# Nanobody designs against TsaE

The target was the tRNA threonylcarbamoyladenosine biosynthesis protein TsaE from Alphaproteobacteria.

Target sequence: MSASPQPRSPSHAVIEIALPGPGDTAALAGVVAGVAGRGDVIGLSGDLGAGKTTFARAFIYARDEAAGASVHEEVPSPTFTLVQIYQCGDVPVWHFDLFRIARPEDAIELGIDEAFSTAISLIEWPERLGSLCPRDRLDIRLEMVDGGAARKARLTGHGSWAARLGRLDLHG

Starting nanobody (VHH), numbered sequentially rather than by an antibody scheme: QLQLVESGGGLVQAGGSLRLSCTASGSVDAMGWFRQGPGKEREFVAVIYIFINSAYYVDSVKGRFTISRDNAKNTLYLQMNSLKSEDTAVYYCAARPSIRDNKIYWGKGTRVTVSS

This is the structural model for those sequences.
């Protein structure tokens, strides 16, 4: 789904959020999980240790819980597998780690086109997609702050997310 | 049920070489090596992604280790050159049958000891 070709509104929106501890990263993930749906693309960027996989795990757990799961499937980092697929009720979550792909078109071999149309896509290292990255997406950049004791998140909503980002119930 | 059989471990002096092998019992789309040193967690070493024909290594082994595969034999190799004492570990073969399968299958491991 592409945005209107004649926008008078911002082409994107930005929110910054403090994340003093790992529980705060998980809480943010839960909020985003509550509003995400089929076709949504969520990019997770930041250096190693910034909390990308922590976010993704909490997102998947929240979707599982919303679908009625009482026992969580393990959500390991997809660093080796490059993609892992979680059913989470009606709308699957495809969790990608693109750190090791050499070219953006390698992501097509991982099934990313299918994920974009049928699922929620959580993408670590989304910059590896280059021009394949959808215009309608939420980007979450996680950064270490305060000497590594805390994190912050910069959320950038593109396309439909420009308006949707403002509607998130962020407790902070 | 995918089975992975490793071989080639042993005792070698620092600076020496070893070649590890891992044969898979069925189709795979990624195969790689992890290692676990004494008192340490299992860590990534190298991987081949067959479906995109690419290889990746942890920085500490780049230039010294070469991962390769014989497609006809369904066998993965790790050529380890210029071995250092810190390469001492149990080396585990890992594989995934399909990109649609979240499960990683593991071999039993083969011990590599590098004496100084």
């Amino acid at each position: 789904m592409s945005a209107s070709p004649q926008p008078r509104s911002p082409s994107h929106a930005v929110i910054e959020i403090a994340l003093p501890g790992p529980g705060d990263t998980a809480a943010l993930a839960g909020v985003v999980a509550g509003v995400a749906g089929r076709g949504d693309v969520i990019g997770l960027s930041g250096d190693l240790g910034a909390g990308k996989t922590t976010f993704a795990r909490a997102f998947i757990y929240a979707r599982d819980e919303a679908a009625g799961a009482s026992v969580h499937e393990e959500v390991p980092s997809p660093t080796f597998t490059l993609v892992q697929i979680y059913q989470c009720g009606d709308v699957p979550v495809w969790h990608f780690d693109l750190f090791r792909i050499a070219r953006p078109e390698d992501a097509i071999e991982l099934g990313i086109d299918e994920a974009f149309s049928t699922a929620i896509s959580l993408i670590e290292w989304p910059e590896r997609l280059g021009s394949l990255c959808p215009r309608d997406r939420l980007d979450i950049r996680l950064e270490m702050v305060d000497g590594g004791a805390a994190r912050k998140a910069r959320l950038t909503g593109h396309g439909s997310w420009a308006a949707r980002l403002g509607r998130l119930d962020l407790h902070g | 049920q995918l089975q992975l059989v490793e071989s080639g471990g042993g005792l070698v002096q620092a600076g020496g070489s070893l070649r590890l092998s891992c044969t898979a019992s069925g189709s795979v789309d990624a195969m790689g090596w992890f290692r676990q040193g004494p008192g340490k967690e299992r860590e990534f070493v190298a991987v081949i992604y067959i479906f995109i024909n690419s290889a990746y290594y942890v920085d500490s082994v780049k230039g010294r280790f070469t991962i390769s595969r014989d497609n006809a034999k369904n066998t993965l190799y790790l050529q380890m050159n210029s071995l250092k004492s810190e390469d001492t570990a149990v080396y585990y073969c890992a594989a995934r049958p399909s990109i649609r399968d979240n499960k990683i299958y593991w071999g039993k491991g083969t011990r590599v000891t590098v004496s100084s």

All structures and binding effects here were computed, so they are plausible estimates rather than measurements.

## CDR2 and the acidic helix

The first design changed S to R at binder position 54, in CDR2, and was expected to leave affinity about the same. The serine had no stable contact. The arginine formed a salt bridge with target D106 but also lay against the positive target R103, so attraction and repulsion may have cancelled. The starting design remained the incumbent, the best so far and the basis for further substitutions.

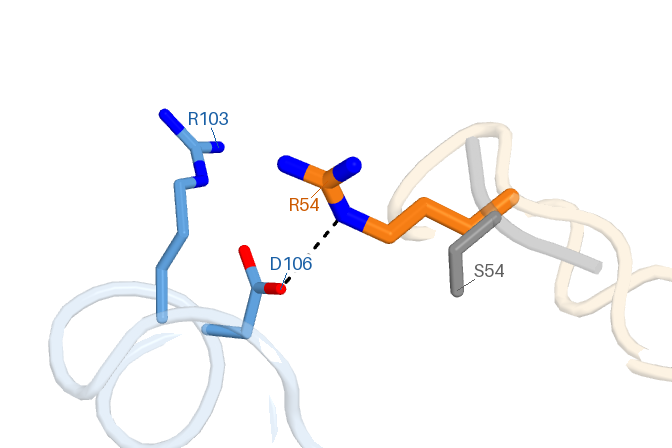
S to R at position 54 beside target R103 and D106, with the old side chain gray, the new one orange and target residues blue. Each close-up shows one of several predicted models, with close polar atoms joined by dashes; the text goes by what most predictions agree on, which may be fewer bonds.

Combining F to W at position 51 with I to N at position 52 was expected to reduce affinity. W51 rested on target E109 and L110, as the phenylalanine had. N52 traded the isoleucine's packing against target D106 and E109 for a hydrogen bond to D106, and binder Y49 lost its bond to the target T79 backbone. Either the larger ring or the lost nonpolar packing could have been responsible.

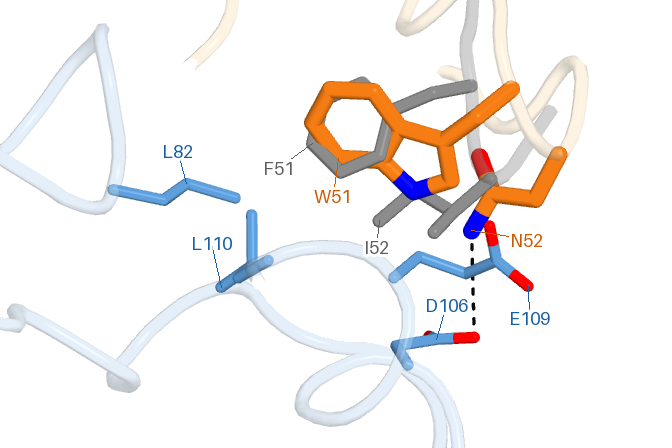
F to W at position 51 and I to N at position 52, with target L82, D106, E109 and L110.

## CDR3 near target L110 and E114

Predicted affinity fell with R to Y at binder position 100, in CDR3. The arginine had lain against target W94 and formed a salt bridge with target E114, whereas the tyrosine leaned on target I85. The nanobody shifted, and its I99 came away from target L110, suggesting that the arginine had helped hold this loop in place.

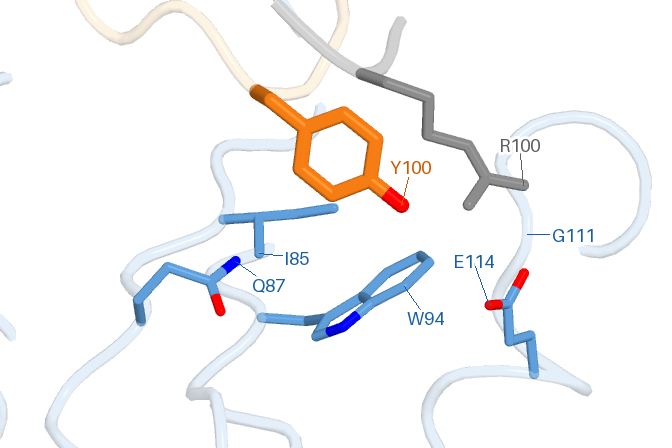
R to Y at position 100, with target I85, W94 and E114.

I to L at position 99 was also expected to reduce affinity. The isoleucine had packed against target L110, while the leucine only grazed target V83, I85 and L110. Binder R96 also moved its hydrogen bond from the backbone of target T81 to that of V83. As leucine and isoleucine are isomers, shape probably mattered beyond hydrophobicity.

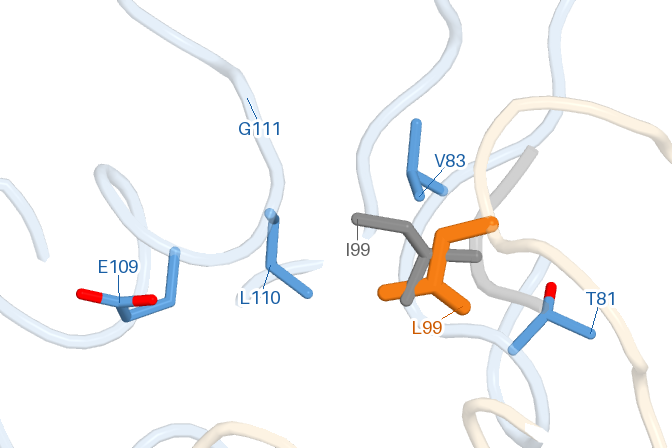
I to L at position 99, with target T81, V83 and L110.

With R to V at position 100, a large reduction in affinity was expected. The nanobody could no longer be placed reliably on the target. Short and uncharged, valine could not reproduce the salt bridge to target E114 and presumably offered little in exchange for the contact with W94.

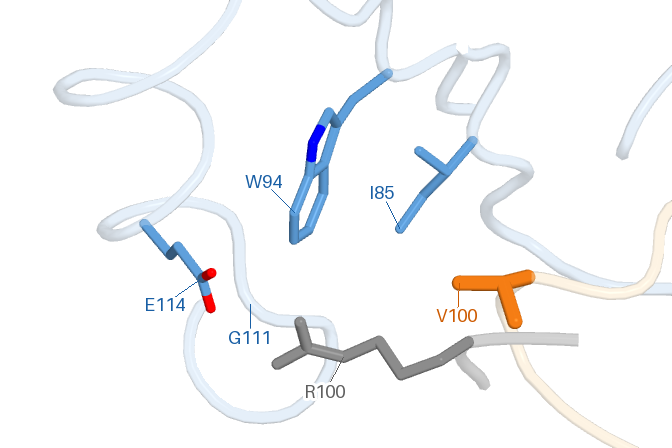
R to V at position 100, with target I85, W94 and E114.

## The target loops around R100 and T81

Y to E at position 56, just after CDR2, was expected to reduce affinity sharply. The tyrosine had rested against the target's R100, and with glutamate no dependable binding arrangement emerged. Although an acid might seem a natural partner for arginine, the broad aromatic face was probably the more useful feature here.

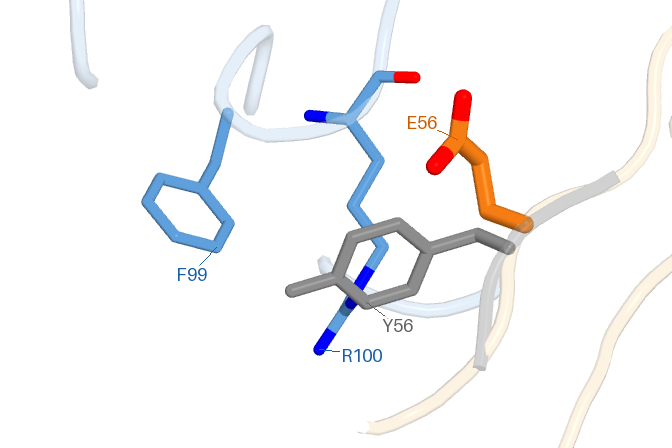
Y to E at position 56, with target F99 and R100.

R to K at position 96, early in CDR3, was expected to enhance affinity, and this design became the incumbent. Lysine kept the packing against target T81 but gave up the hydrogen bond to its backbone, while binder F44 gained contact with target F80. The slimmer side chain may have let the nanobody settle more closely around that ring.

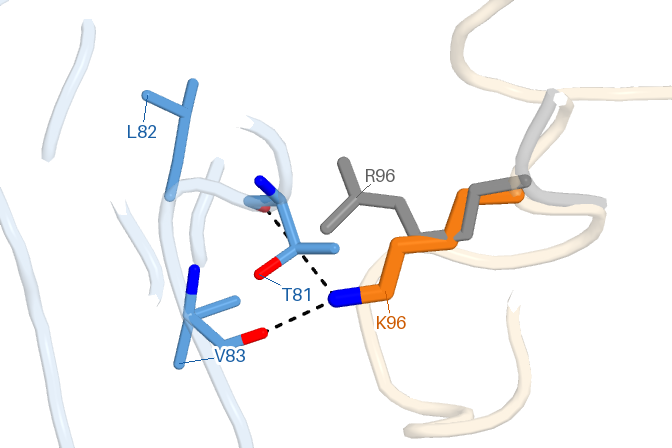
R to K at position 96, with target T81, L82 and V83.

## CDR3 between the target's strands and helices

R to W at binder position 100 was expected to reduce affinity greatly against the new incumbent. No reliable complex was obtained, so there were no new contacts to interpret. A large ring alone apparently could not replace the arginine's contacts with target W94 and E114.

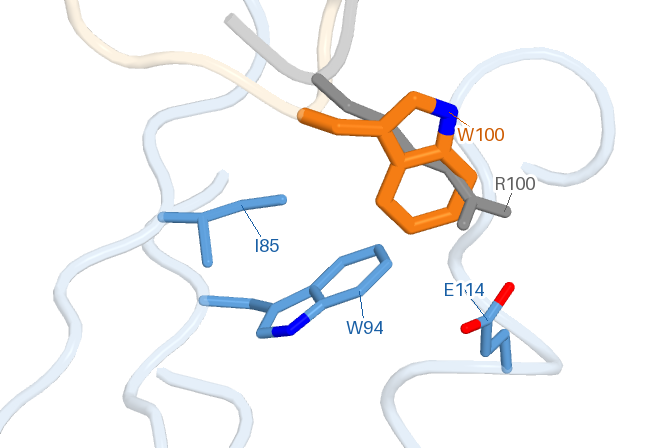
R to W at position 100, with target I85, W94 and E114.

R to N at the same position likewise brought a steep drop in expected affinity and left the nanobody's placement uncertain. Asparagine is polar but neutral, and it was probably too short to reach both of the arginine's partners.

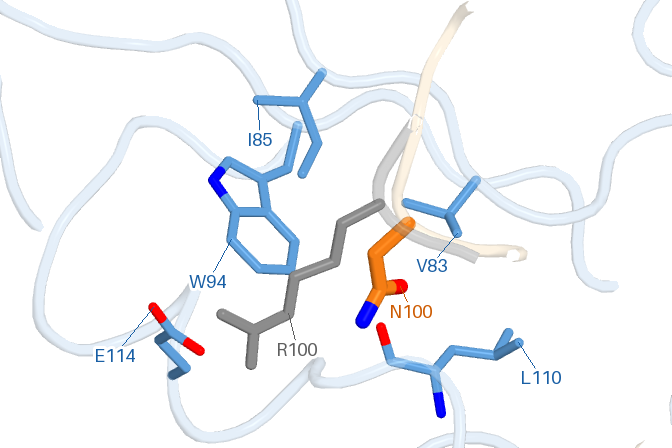
R to N at position 100, with target I85, W94, L110 and E114.

The design with I to N at position 99 was expected to have reduced affinity. In place of firm packing on target L110, asparagine made only glancing contacts with target T81, V83, I85, E109 and L110. Binder F44 also lost touch with target F80. A small amide seemed a poor match for this largely nonpolar patch.

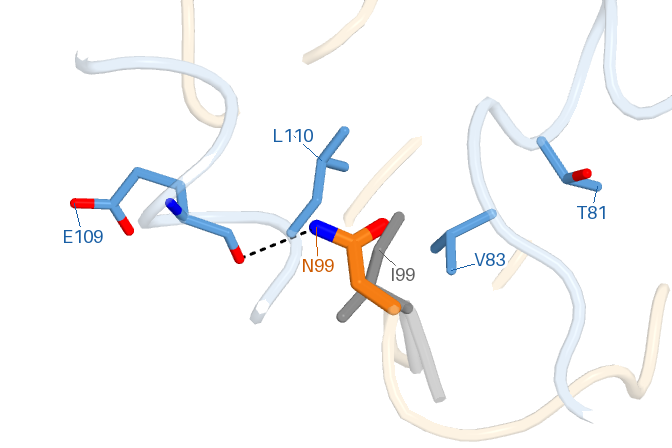
I to N at position 99, with target T81, V83, E109 and L110.

## The margins of CDR2 and CDR1

A to I at position 55, at the end of CDR2, was expected to enhance affinity and was carried forward alongside K96. Neither side chain touched the target consistently, so the contacts did not explain the gain.

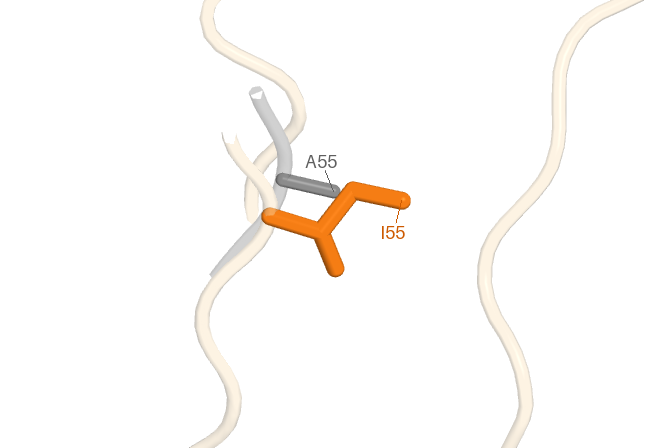
A to I at position 55, with no target residue near enough to be drawn.

Expected affinity declined with G to M at position 32, in the framework just after CDR1. Both residues only brushed target F80, but binder V47 and A94 lost their packing on that ring, and binder F44 left target R100. The added bulk may have disturbed this face of the nanobody, outweighing new packing between binder N102 and target I85.

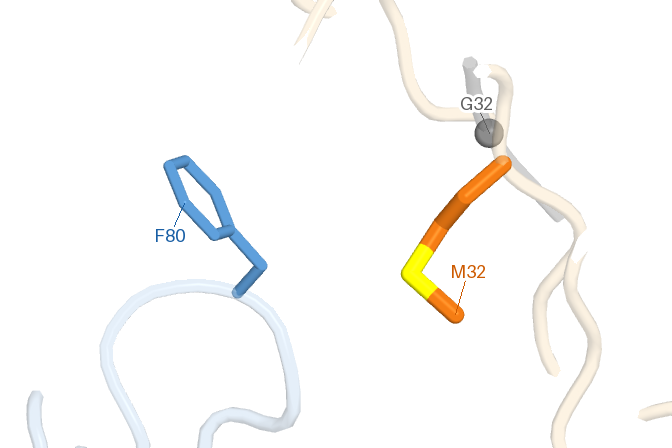
G to M at position 32, with target F80.

## The binder loops along the target helices

R to Y at binder position 100, now in the incumbent carrying I55 and K96, was expected to reduce affinity severely. The tyrosine lay against target I85 and W94 but left the salt bridge to E114 unreplaced, which may have been the main cost. Binder K96 gained a hydrogen bond to the target V83 backbone, while binder F44 lost target F80.

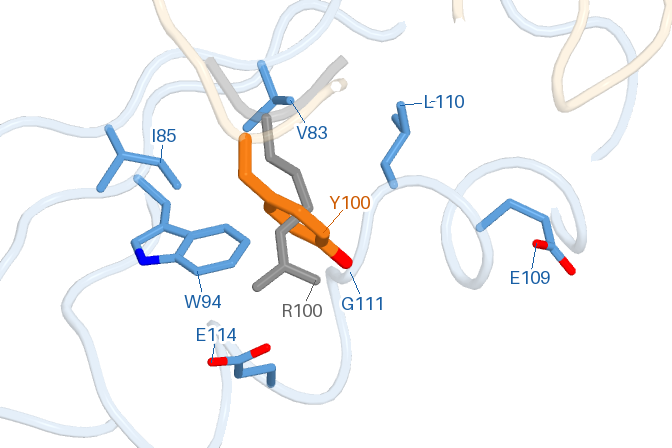
R to Y at position 100, with target V83, I85, W94 and E114.

Together, D to T at position 29 and F to L at position 51 were expected to enhance affinity, and both entered the incumbent. Position 29, in CDR1, had no lasting contact before or after. F51 had packed against target L82, E109 and L110, whereas L51 merely skimmed the last two. However, binder I52 gained target I101 and L110, and binder Y49 gained a hydrogen bond to target R100. The binder's own R100 came off target W94. The smaller leucine may have made room for its neighbours, though neither substitution was tested alone.

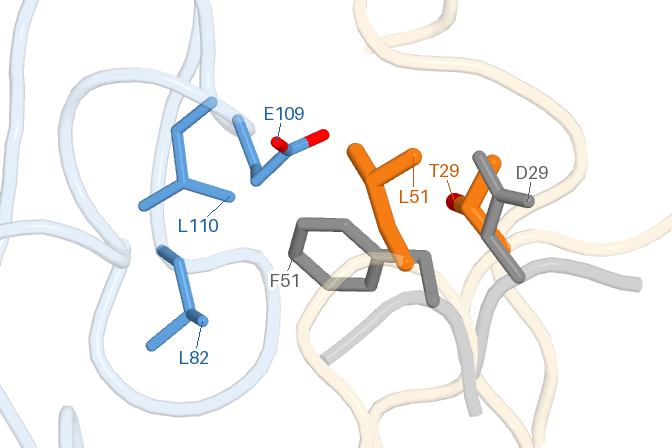
F to L at position 51 and D to T at position 29, with target L82, E109 and L110.

Pairing Y to S at position 49 with I to T at position 52 was expected to reduce affinity by a wide margin. Y49 had hydrogen-bonded to target R100 and the backbone of T79 and F80, and had packed against F80, L82 and R100. Serine kept none of this. T52 retained only target D106, losing I101, E109 and L110. Shrinking both side chains probably stripped away much of CDR2's hold, although their shares of the loss could not be separated.

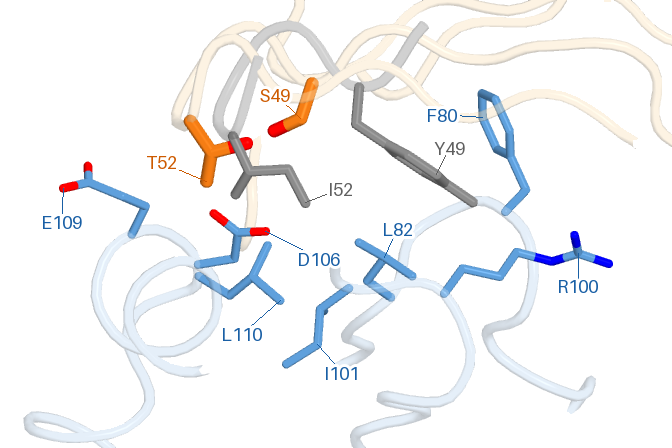
Y to S at position 49 and I to T at position 52, with target F80, L82, R100, D106 and L110.

Little change in affinity was expected from I to Q at position 52 with K to H at position 96, and the incumbent stayed. Q52 lost target I101 and L110 but still packed on D106 and E109. It also hydrogen-bonded to the D106 backbone and, through its own backbone, to target R103. H96 stayed against target T81 without the bond to the V83 backbone that lysine made by this stage. Elsewhere, binder A30 and I99 gained packing while Y49 lost hydrogen bonds, so gains and losses may have balanced.

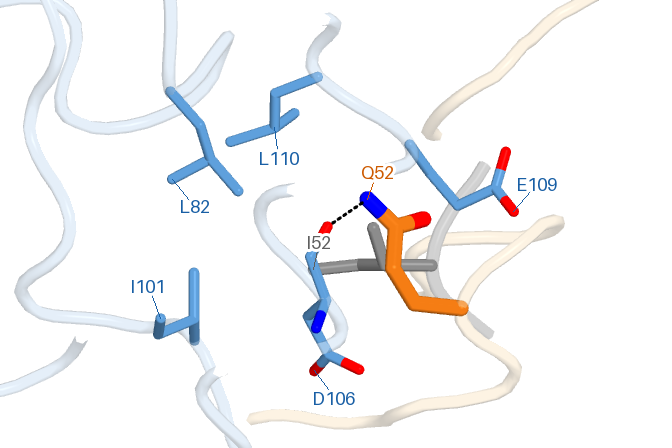
I to Q at position 52, with target I101, D106, E109 and L110.

S to T at position 54 with R to Y at position 100 was expected to enhance affinity, and both substitutions were kept. T54 lightly touched target R100, A102 and D106, where serine had made no stable contact. In the incumbent, binder R100 had no salt bridge left and only grazed target I85. Y100 packed against target I85, W94 and E114 and hydrogen-bonded to E114, while binder I99 gained target V83 and W94. Unlike in the earlier designs, tyrosine thus replaced a largely idle arginine and engaged E114. That may explain the reversal, but T54 could also have contributed.

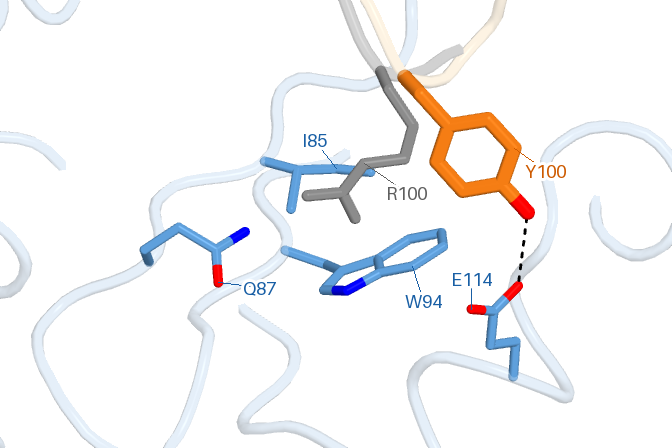
R to Y at position 100, with target I85, Q87, W94 and E114.

## The whole interface

That last design was the best overall, with predicted affinity far above the start and a confidently modelled interface. Its new residues were T29, L51, T54, I55, K96 and Y100.

Final sequence: QLQLVESGGGLVQAGGSLRLSCTASGSVTAMGWFRQGPGKEREFVAVIYILINTIYYVDSVKGRFTISRDNAKNTLYLQMNSLKSEDTAVYYCAAKPSIYDNKIYWGKGTRVTVSS

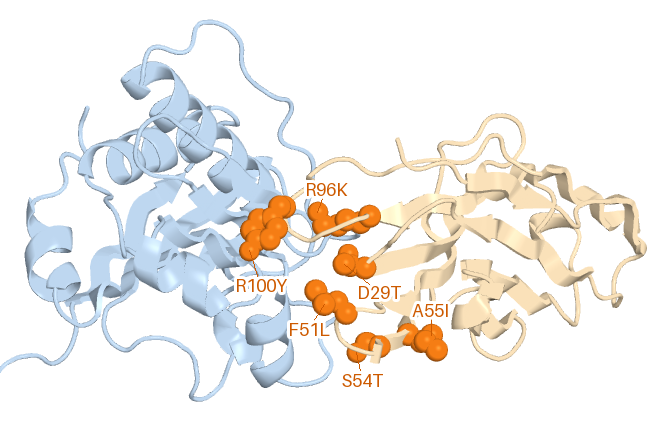
The final complex, with the target pale blue, the binder pale orange and side chains that differ from the start as orange spheres.

The predictions favored a binder that surrounded target F80 with aromatic and aliphatic side chains, here F34, F44, V47, Y49, A94 and I104. Binder Y49, K96 and N102 added hydrogen bonds to the target backbone between T79 and I85, and lysine was preferred to arginine at position 96. Target R100 was met by the rings of binder F44, Y49 and Y56. Isoleucines at binder positions 52 and 99 suited the surface around target L110, although glutamine at 52 was tolerated alongside H96. Binder position 100 did best with a long side chain reaching both target W94 and E114: arginine at first, and tyrosine only in the final setting.

The predictions argued against methionine at binder position 32, glutamate at 56, leucine or asparagine at 99, valine, asparagine or tryptophan at 100, and small polar residues at 49 and 52 together.